# Substitutions in a nanobody modelled against the toxin HicA

The target was the toxin HicA from Cyanobacteriota: MSNFPSVKAKDFIKVLEKLSFYLDRQKGSHAIYKDSHGKRVVVPIHSGKDLKQGTLMGMIQDIGIDKETFFELLGK

The starting binder was a nanobody of 116 residues: QLQLVESGGGLVQAGGSMRLSCAASGTLPIVRMGWHRQAPGKQRELVAKIVADIISYDDSVKGRFTISRDNTKNTVYLQMNSLKVEDTAVYYCAARVFGIPGVEYWGQGTQVTVSS

The two are predicted to dock like this:
Amino acid sequence: MSNFPSVKAKDFIKVLEKLSFYLDRQKGSHAIYKDSHGKRVVVPIHSGKDLKQGTLMGMIQDIGIDKETFFELLGK
Amino acid sequence: QLQLVESGGGLVQAGGSMRLSCAASGTLPIVRMGWHRQAPGKQRELVAKIVADIISYDDSVKGRFTISRDNTKNTVYLQMNSLKVEDTAVYYCAARVFGIPGVEYWGQGTQVTVSS
Repeated sequence: MSNFPSVKAKDFIKVLEKLSFYLDRQKGSHAIYKDSHGKRVVVPIHSGKDLKQGTLMGMIQDIGIDKETFFELLGK
Repeated sequence: QLQLVESGGGLVQAGGSMRLSCAASGTLPIVRMGWHRQAPGKQRELVAKIVADIISYDDSVKGRFTISRDNTKNTVYLQMNSLKVEDTAVYYCAARVFGIPGVEYWGQGTQVTVSS
């Protein structure tokens, strides 16, 4: 399956919070989240807009989990 | 770097109860744990899983089986009630970890036999 369910920045952030990432800083329209092991994920903040599929894939890879686990955490 | 050891299997009469345990040891941070089973001549199938605060069950065990986790012992449990002969299988603990996507770690399995 090449297509994903639509995911907004706020939904991605909820998954990050379940994985114990915290907001490190916000720089303009980008929020930087970190975990206690130094993993870093940059989230583009565009209220109400879906993350582009390529951006979403890269962000999931930055977490270090597979997409099945990500969507299980998302609950969709 | 991750080892899973199941325990608690055995012989039980239909209608009975049994609790399986899976102890995880190692340094890898676990993101998902679950139970699978494989009956004779059948493919291994997911029974229950826990991912962070989200629990899900196969329809055939809903209401009878409960997965739980003891965070202080790095252990996951499967409480099996109202057991049926068709629950007879080898039960395997499985885990996925952060940083190694797509890799499933498995225990050796524990036999559960339900007699009529």

The site on HicA comprised Lys18, Leu19, Ile63, Thr69, Glu72 and Leu73 in helices, Lys39 on a strand, and His37, Gly64, Ile65 and Asp66 in loops. All structures and outcomes here were computed, and none was confirmed by experiment.

Each variant was built on and compared with the baseline, the best design up to that point. The first baseline was the starting nanobody, which could not be placed reliably on HicA. Numbering runs sequentially along each chain rather than following an antibody scheme.

## 1. P101F

With P101F in CDR3, predicted binding came out about equal to the baseline. Phe101 lay against target Gly64, Ile65 and Asp66, but the proline had no reliable placement for comparison. These contacts brought no evident benefit, and the substitution was dropped.

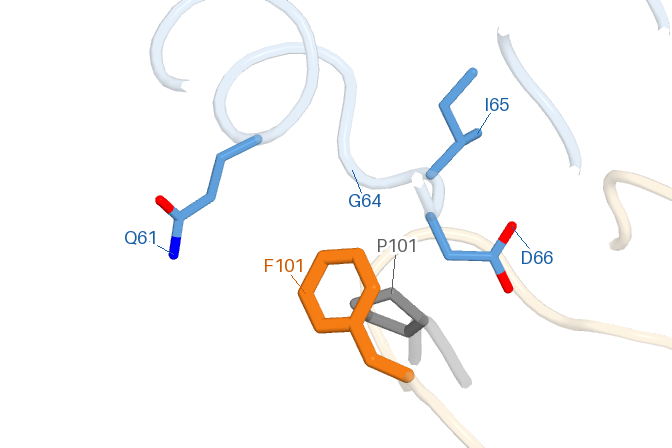
P101F beside target Gln61, Gly64, Ile65 and Asp66, with the old side chain gray, the new one orange and target residues blue. Only one of the repeated predictions is pictured each time, with dashes for its possible hydrogen bonds; some don't hold up in repeat predictions, and the text doesn't count them.

## 2. G99D

Compared with the baseline, the binder carrying G99D in CDR3 showed a gain in predicted affinity. Where the glycine's placement had been uncertain, Asp99 formed a salt bridge with target Lys39 and a backbone-to-backbone hydrogen bond with target Gly64. Pairing a carboxylate with the lysine plausibly helped fix the loop in place. G99D was carried forward.

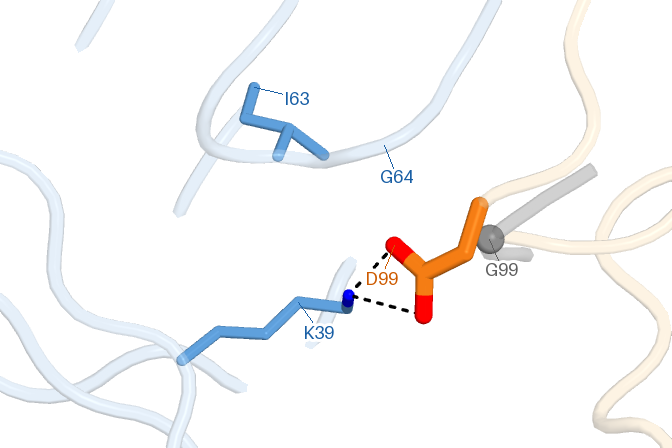
G99D with target Lys39, Ile63 and Gly64.

## 3. P101I

P101I greatly improved modelled binding relative to the baseline. Pro101 had rested against target Asp66, while Ile101 reached target Ile65 as well. A branched aliphatic chain probably fitted well against that isoleucine. Phenylalanine had touched the same residues without benefit, though in a binder lacking Asp99, so either shape or context could explain the difference. P101I joined the baseline.

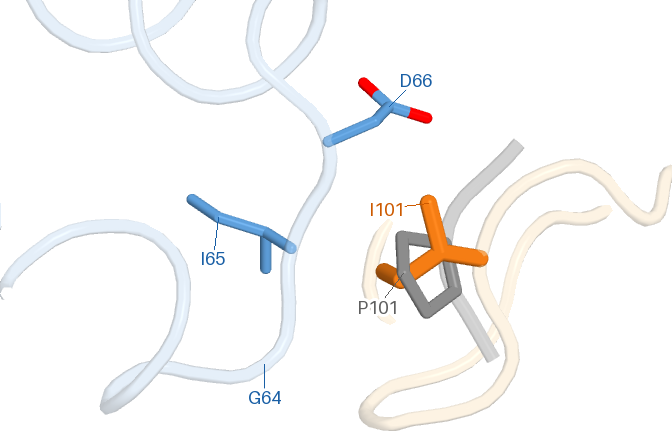
P101I with target Gly64, Ile65 and Asp66.

## 4. V31L and I101P

With V31L in CDR1 and the reversion I101P, computed affinity appeared far lower than the baseline's. Leu31 lay against target Ile65 and Thr69, as the valine had. The restored proline lost target Ile65 and only grazed Asp66, which made it the likelier cause. Neither substitution was kept.

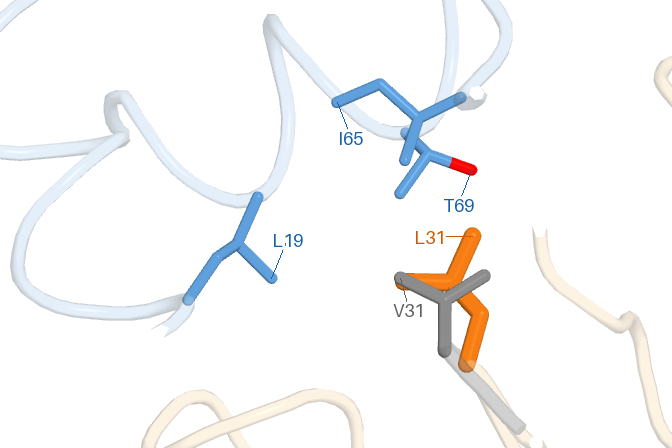
V31L with target Leu19, Ile65 and Thr69.

## 5. D99G

The reversion D99G was predicted to leave the binder far less able to bind HicA. Gly99 preserved the backbone hydrogen bond to target Gly64 but lost the salt bridge to Lys39. The main-chain contact alone seemed insufficient, and Asp99 stayed.

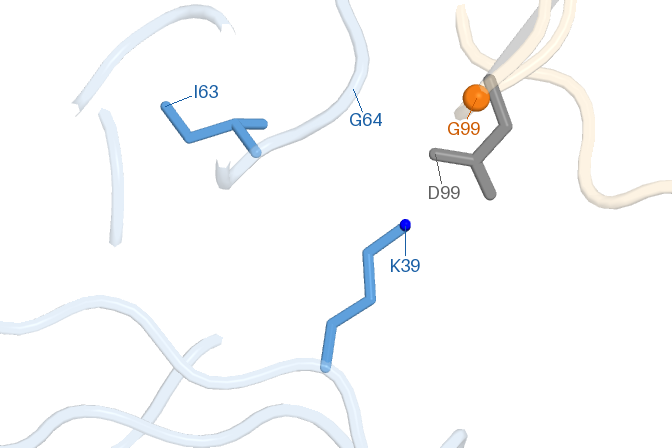
D99G with target Lys39, Ile63 and Gly64.

## 6. V31L and D99G

With V31L and D99G together, modelled binding came out far weaker than the baseline. Leu31 kept the valine's partners, while Gly99 again gave up the bridge to target Lys39. Elsewhere, binder Arg32 lost its salt bridge to target Glu68, and binder Lys49 and Phe98 lost their packing against target Glu72 and Lys39, respectively. Removing the aspartate could by itself account for a large loss. The pair was discarded.

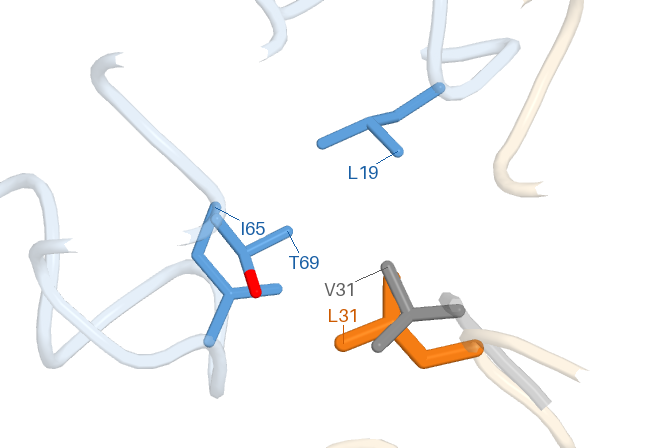
V31L in the double variant, with target Leu19, Ile65 and Thr69.

## 7. K49N and R96H

Against the baseline, the binder carrying K49N in CDR2 and R96H in CDR3 showed a loss of predicted affinity. Lys49 had formed a salt bridge with target Glu72, which Asn49 scarcely reached. Arg96 had bridged target Asp66 and Glu68, whereas His96 made no persistent contact. Binder Arg32 also traded its bridge to target Glu68 for a hydrogen bond to Thr69.

Shorter, largely neutral side chains probably suited this acidic stretch less well, although the two effects could not be separated. The baseline stood.

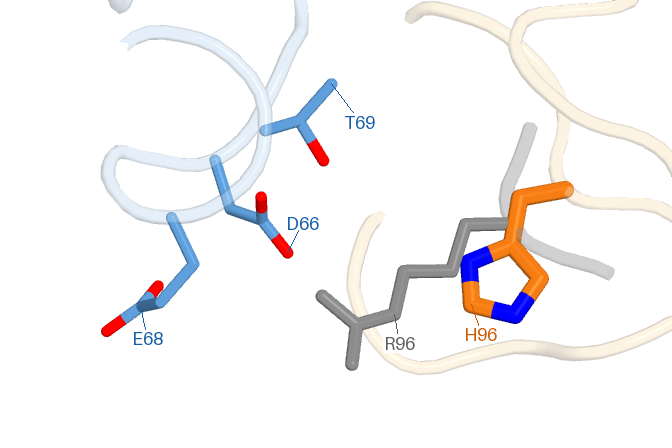
R96H with target Asp66, Glu68 and Thr69.

## 8. V51Y and F98P

Combining V51Y in CDR2 with F98P in CDR3 sharply reduced computed binding. In the baseline, Val51 touched target Leu73, and Phe98 sat against target Leu19, Lys39 and Ile65. The variant could no longer be positioned with confidence. Proline may have distorted the loop while removing the aromatic ring, or tyrosine may have been too bulky. Both were rejected.

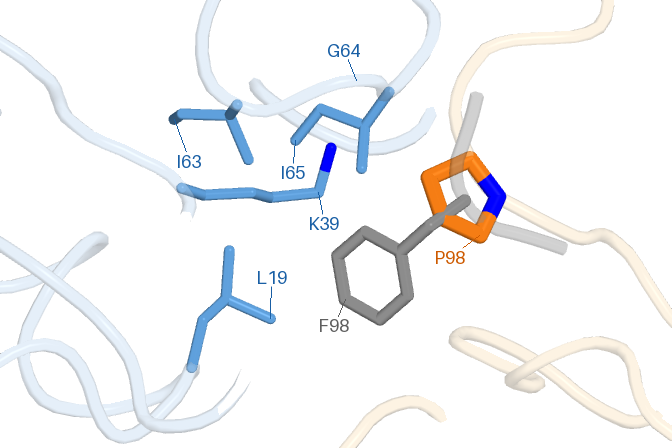
F98P, with the variant laid onto the earlier design's pose, beside target Leu19, Lys39, Ile63, Gly64 and Ile65.

## 9. V31L

With V31L alone, predicted affinity seemed about the same as the baseline's. Leucine and valine both met target Ile65 and Thr69. Binder Arg32 and Arg96 lost their bridges to target Glu68, and binder Lys49 its packing on target Glu72, suggesting that these contacts were dispensable. The result also pointed to the CDR3 reversions as the source of the losses in variants 4 and 6. The baseline was unchanged.

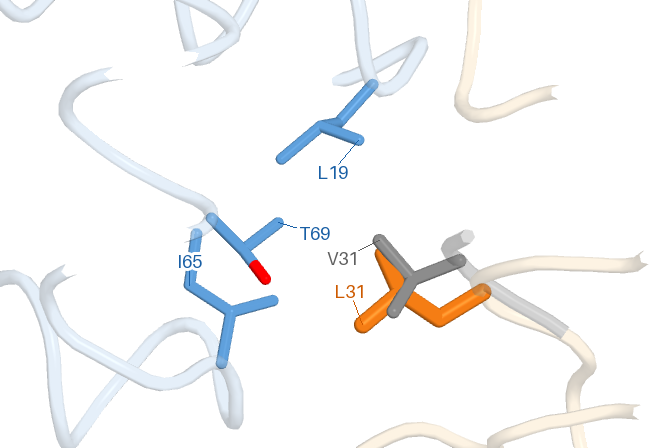
V31L alone, with target Leu19, Ile65 and Thr69.

## 10. P29V

P29V in CDR1 was expected to leave the binder about as able to bind as the baseline. Pro29 had no lasting contact with HicA, whereas Val29 leaned on target His37. That added contact apparently counted for little here, and the variant was not adopted.

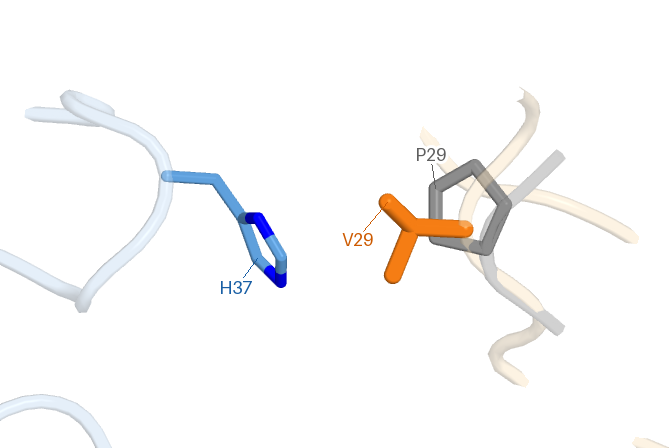
P29V with target His37.

## 11. A52Y

With A52Y in CDR2, predicted binding came out far weaker than the baseline. Ala52 had only brushed target Lys18 and Leu73. Tyr52 packed against that lysine and hydrogen-bonded to its backbone, but binder Phe98 lost contact with target Lys39. The large ring may have shifted the binder at a cost exceeding the local gain. Alanine was retained.

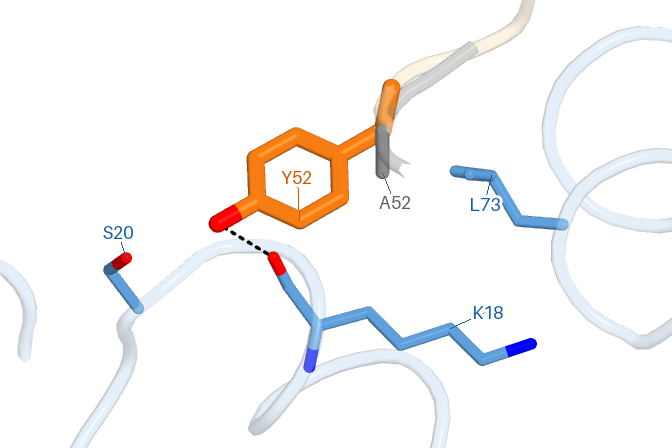
A52Y with target Lys18, Ser20 and Leu73.

## 12. F98M

Compared with the baseline, the F98M binder showed a loss of modelled affinity. Phe98 had covered target Leu19, Lys39 and Ile65. Met98 kept the lysine and reached target Gly64 but left both hydrophobic partners, and binder Lys49 stopped packing against target Glu72. A flexible chain probably filled this patch less well than a broad ring, so Phe98 stayed.

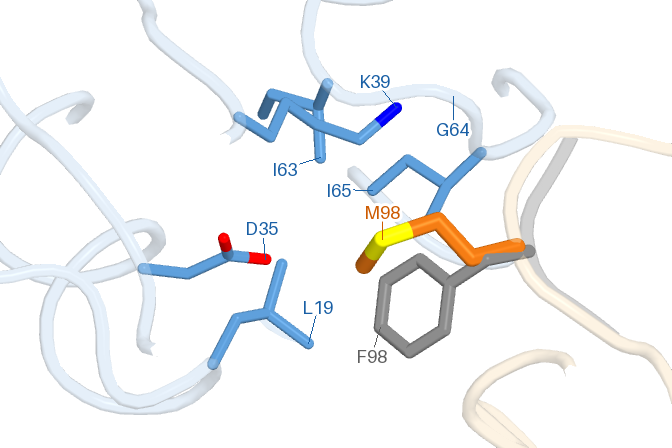
F98M with target Leu19, Asp35, Lys39, Ile63, Gly64 and Ile65.

## 13. V97L

V97L in CDR3 reduced predicted binding relative to the baseline. Both side chains made only glancing contact with target Gly64, so the contacts did not explain the loss. The substitution was dropped.

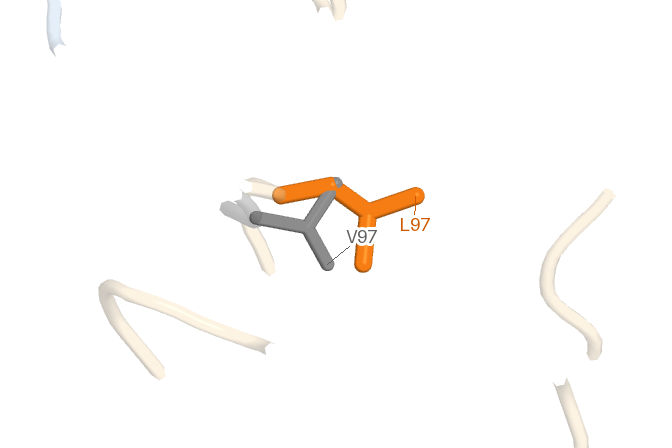
V97L, with no target residue near enough to be drawn.

## 14. D99K

The D99K variant's computed affinity appeared far lower than the baseline's. Asp99 had engaged target Lys39 and Gly64, but with lysine in its place no dependable binding orientation emerged. Repulsion from the target's lysine was a likely reason, consistent with the cost of removing the negative charge in D99G. Aspartate was retained.

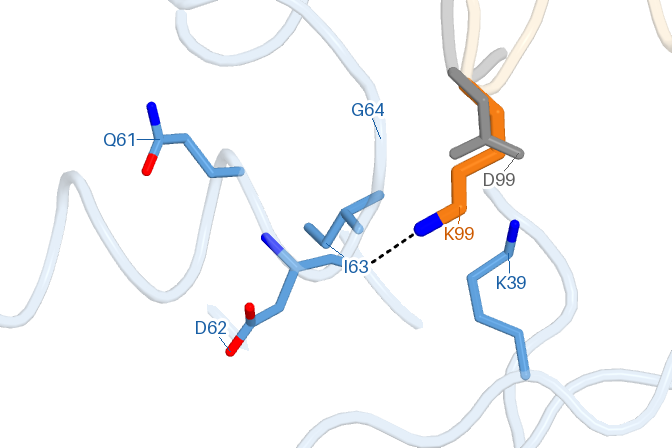
D99K with target Lys39, Gln61, Asp62, Ile63 and Gly64.

## 15. V51L

V51L was predicted to leave the binder better able to bind HicA. Val51 had reached only target Leu73, while Leu51 extended along the helix across Thr69, Glu72 and Leu73. Binder Pro29, Ile54 and Phe98 gained contacts with target His37, Glu72 and Ile63, respectively.

In exchange, binder Val31 and Lys49 lost their respective packing on target Ile65 and Glu72, and binder Arg32 its bridge to target Glu68. The longer aliphatic chain seemed to seat the interface better overall, and V51L entered the baseline.

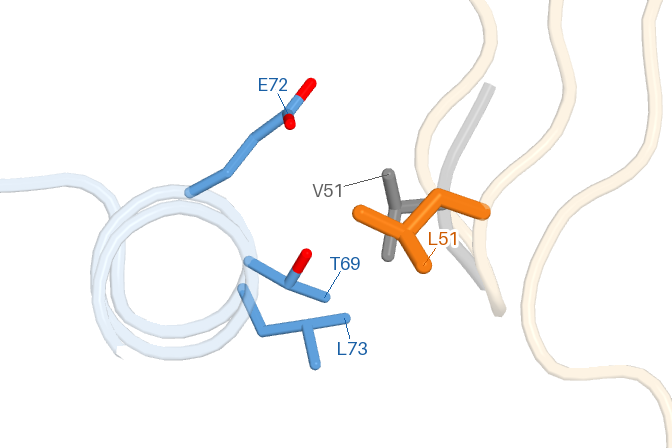
V51L with target Thr69, Glu72 and Leu73.

## 16. F98M and D99S

With F98M and D99S, modelled binding came out weaker than the baseline. Met98 kept target Leu19 and found Phe21, but gave up the ring's contacts with target Lys39, Ile63 and Ile65. Ser99 preserved the backbone bond to target Gly64 and replaced the salt bridge to Lys39 with a hydrogen bond.

Binder Thr27 gained a backbone hydrogen bond with target His37, and binder Ile101 reached target Gly64, apparently without making up the difference. Either substitution could have contributed, and neither was kept.

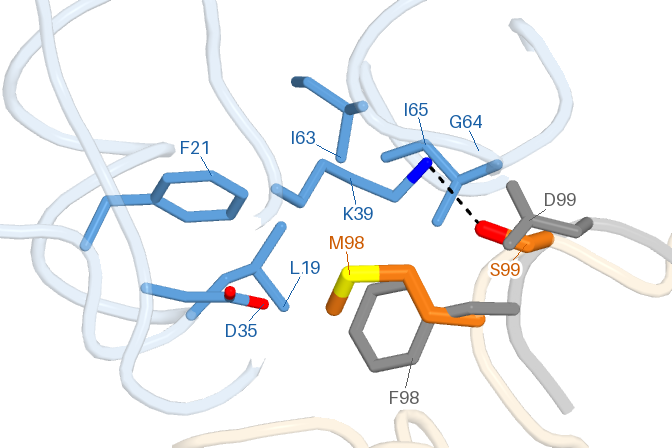
F98M and D99S with target Leu19, Phe21, Asp35, Lys39, Ile63, Gly64 and Ile65.

## 17. P29V and V31L

Compared with the baseline, the binder carrying P29V and V31L showed a gain in predicted affinity. Val29 maintained the proline's contact with target His37. Val31 had only skimmed target Leu19 and Ile65, whereas Leu31 packed against Ile65 and Thr69, and binder Ile101 gained packing on target Asp66.

Each substitution had been neutral alone, before V51L. Leucine may have restored the packing that loosened with V51L, or the two CDR1 changes may have cooperated. Neither was isolated on this baseline, and both were kept.

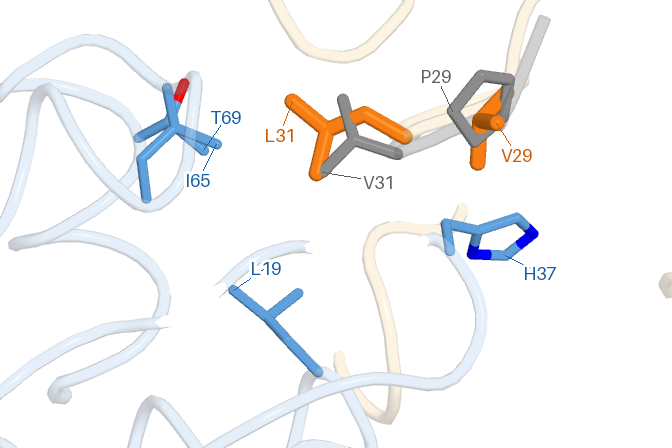
V31L and P29V with target Leu19, His37, Ile65 and Thr69.

## The final design and what HicA wants from a binder

The best design carried P29V, V31L, V51L, G99D and P101I: QLQLVESGGGLVQAGGSMRLSCAASGTLVILRMGWHRQAPGKQRELVAKILADIISYDDSVKGRFTISRDNTKNTVYLQMNSLKVEDTAVYYCAARVFDIIGVEYWGQGTQVTVSS

Its interface was modelled with confidence, and its predicted binding was far better than that of the starting nanobody.

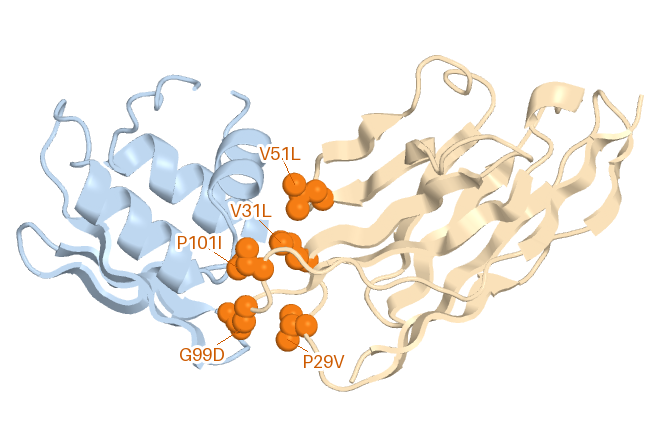
The final complex, with HicA pale blue, the binder pale orange and side chains that differ from the start as orange spheres.

The predictions favored a CDR3 with aspartate at 99, pairing with target Lys39 while its backbone bonded to Gly64. On either side, they favored phenylalanine at 98 over target Leu19, Lys39, Ile63 and Ile65, and isoleucine at 101 against target Ile65 and Asp66.

In the other loops they favored aliphatic side chains of moderate size: Leu51 along target Thr69, Glu72 and Leu73 and, in that setting, Val29 and Leu31 together over target His37, Ile65 and Thr69. Binder Lys49 and Asp53 supplied complementary charges for target Glu72 and Lys18, respectively, and binder Ile54 lay on target Glu72 and Leu73, although none of these three was varied alone.

In the binder, the predictions disfavored glycine or lysine at 99, proline at 101, methionine at 98, leucine at 97 and tyrosine in place of the small Ala52. They also disfavored K49N with R96H and V51Y with F98P, each tested only as a pair.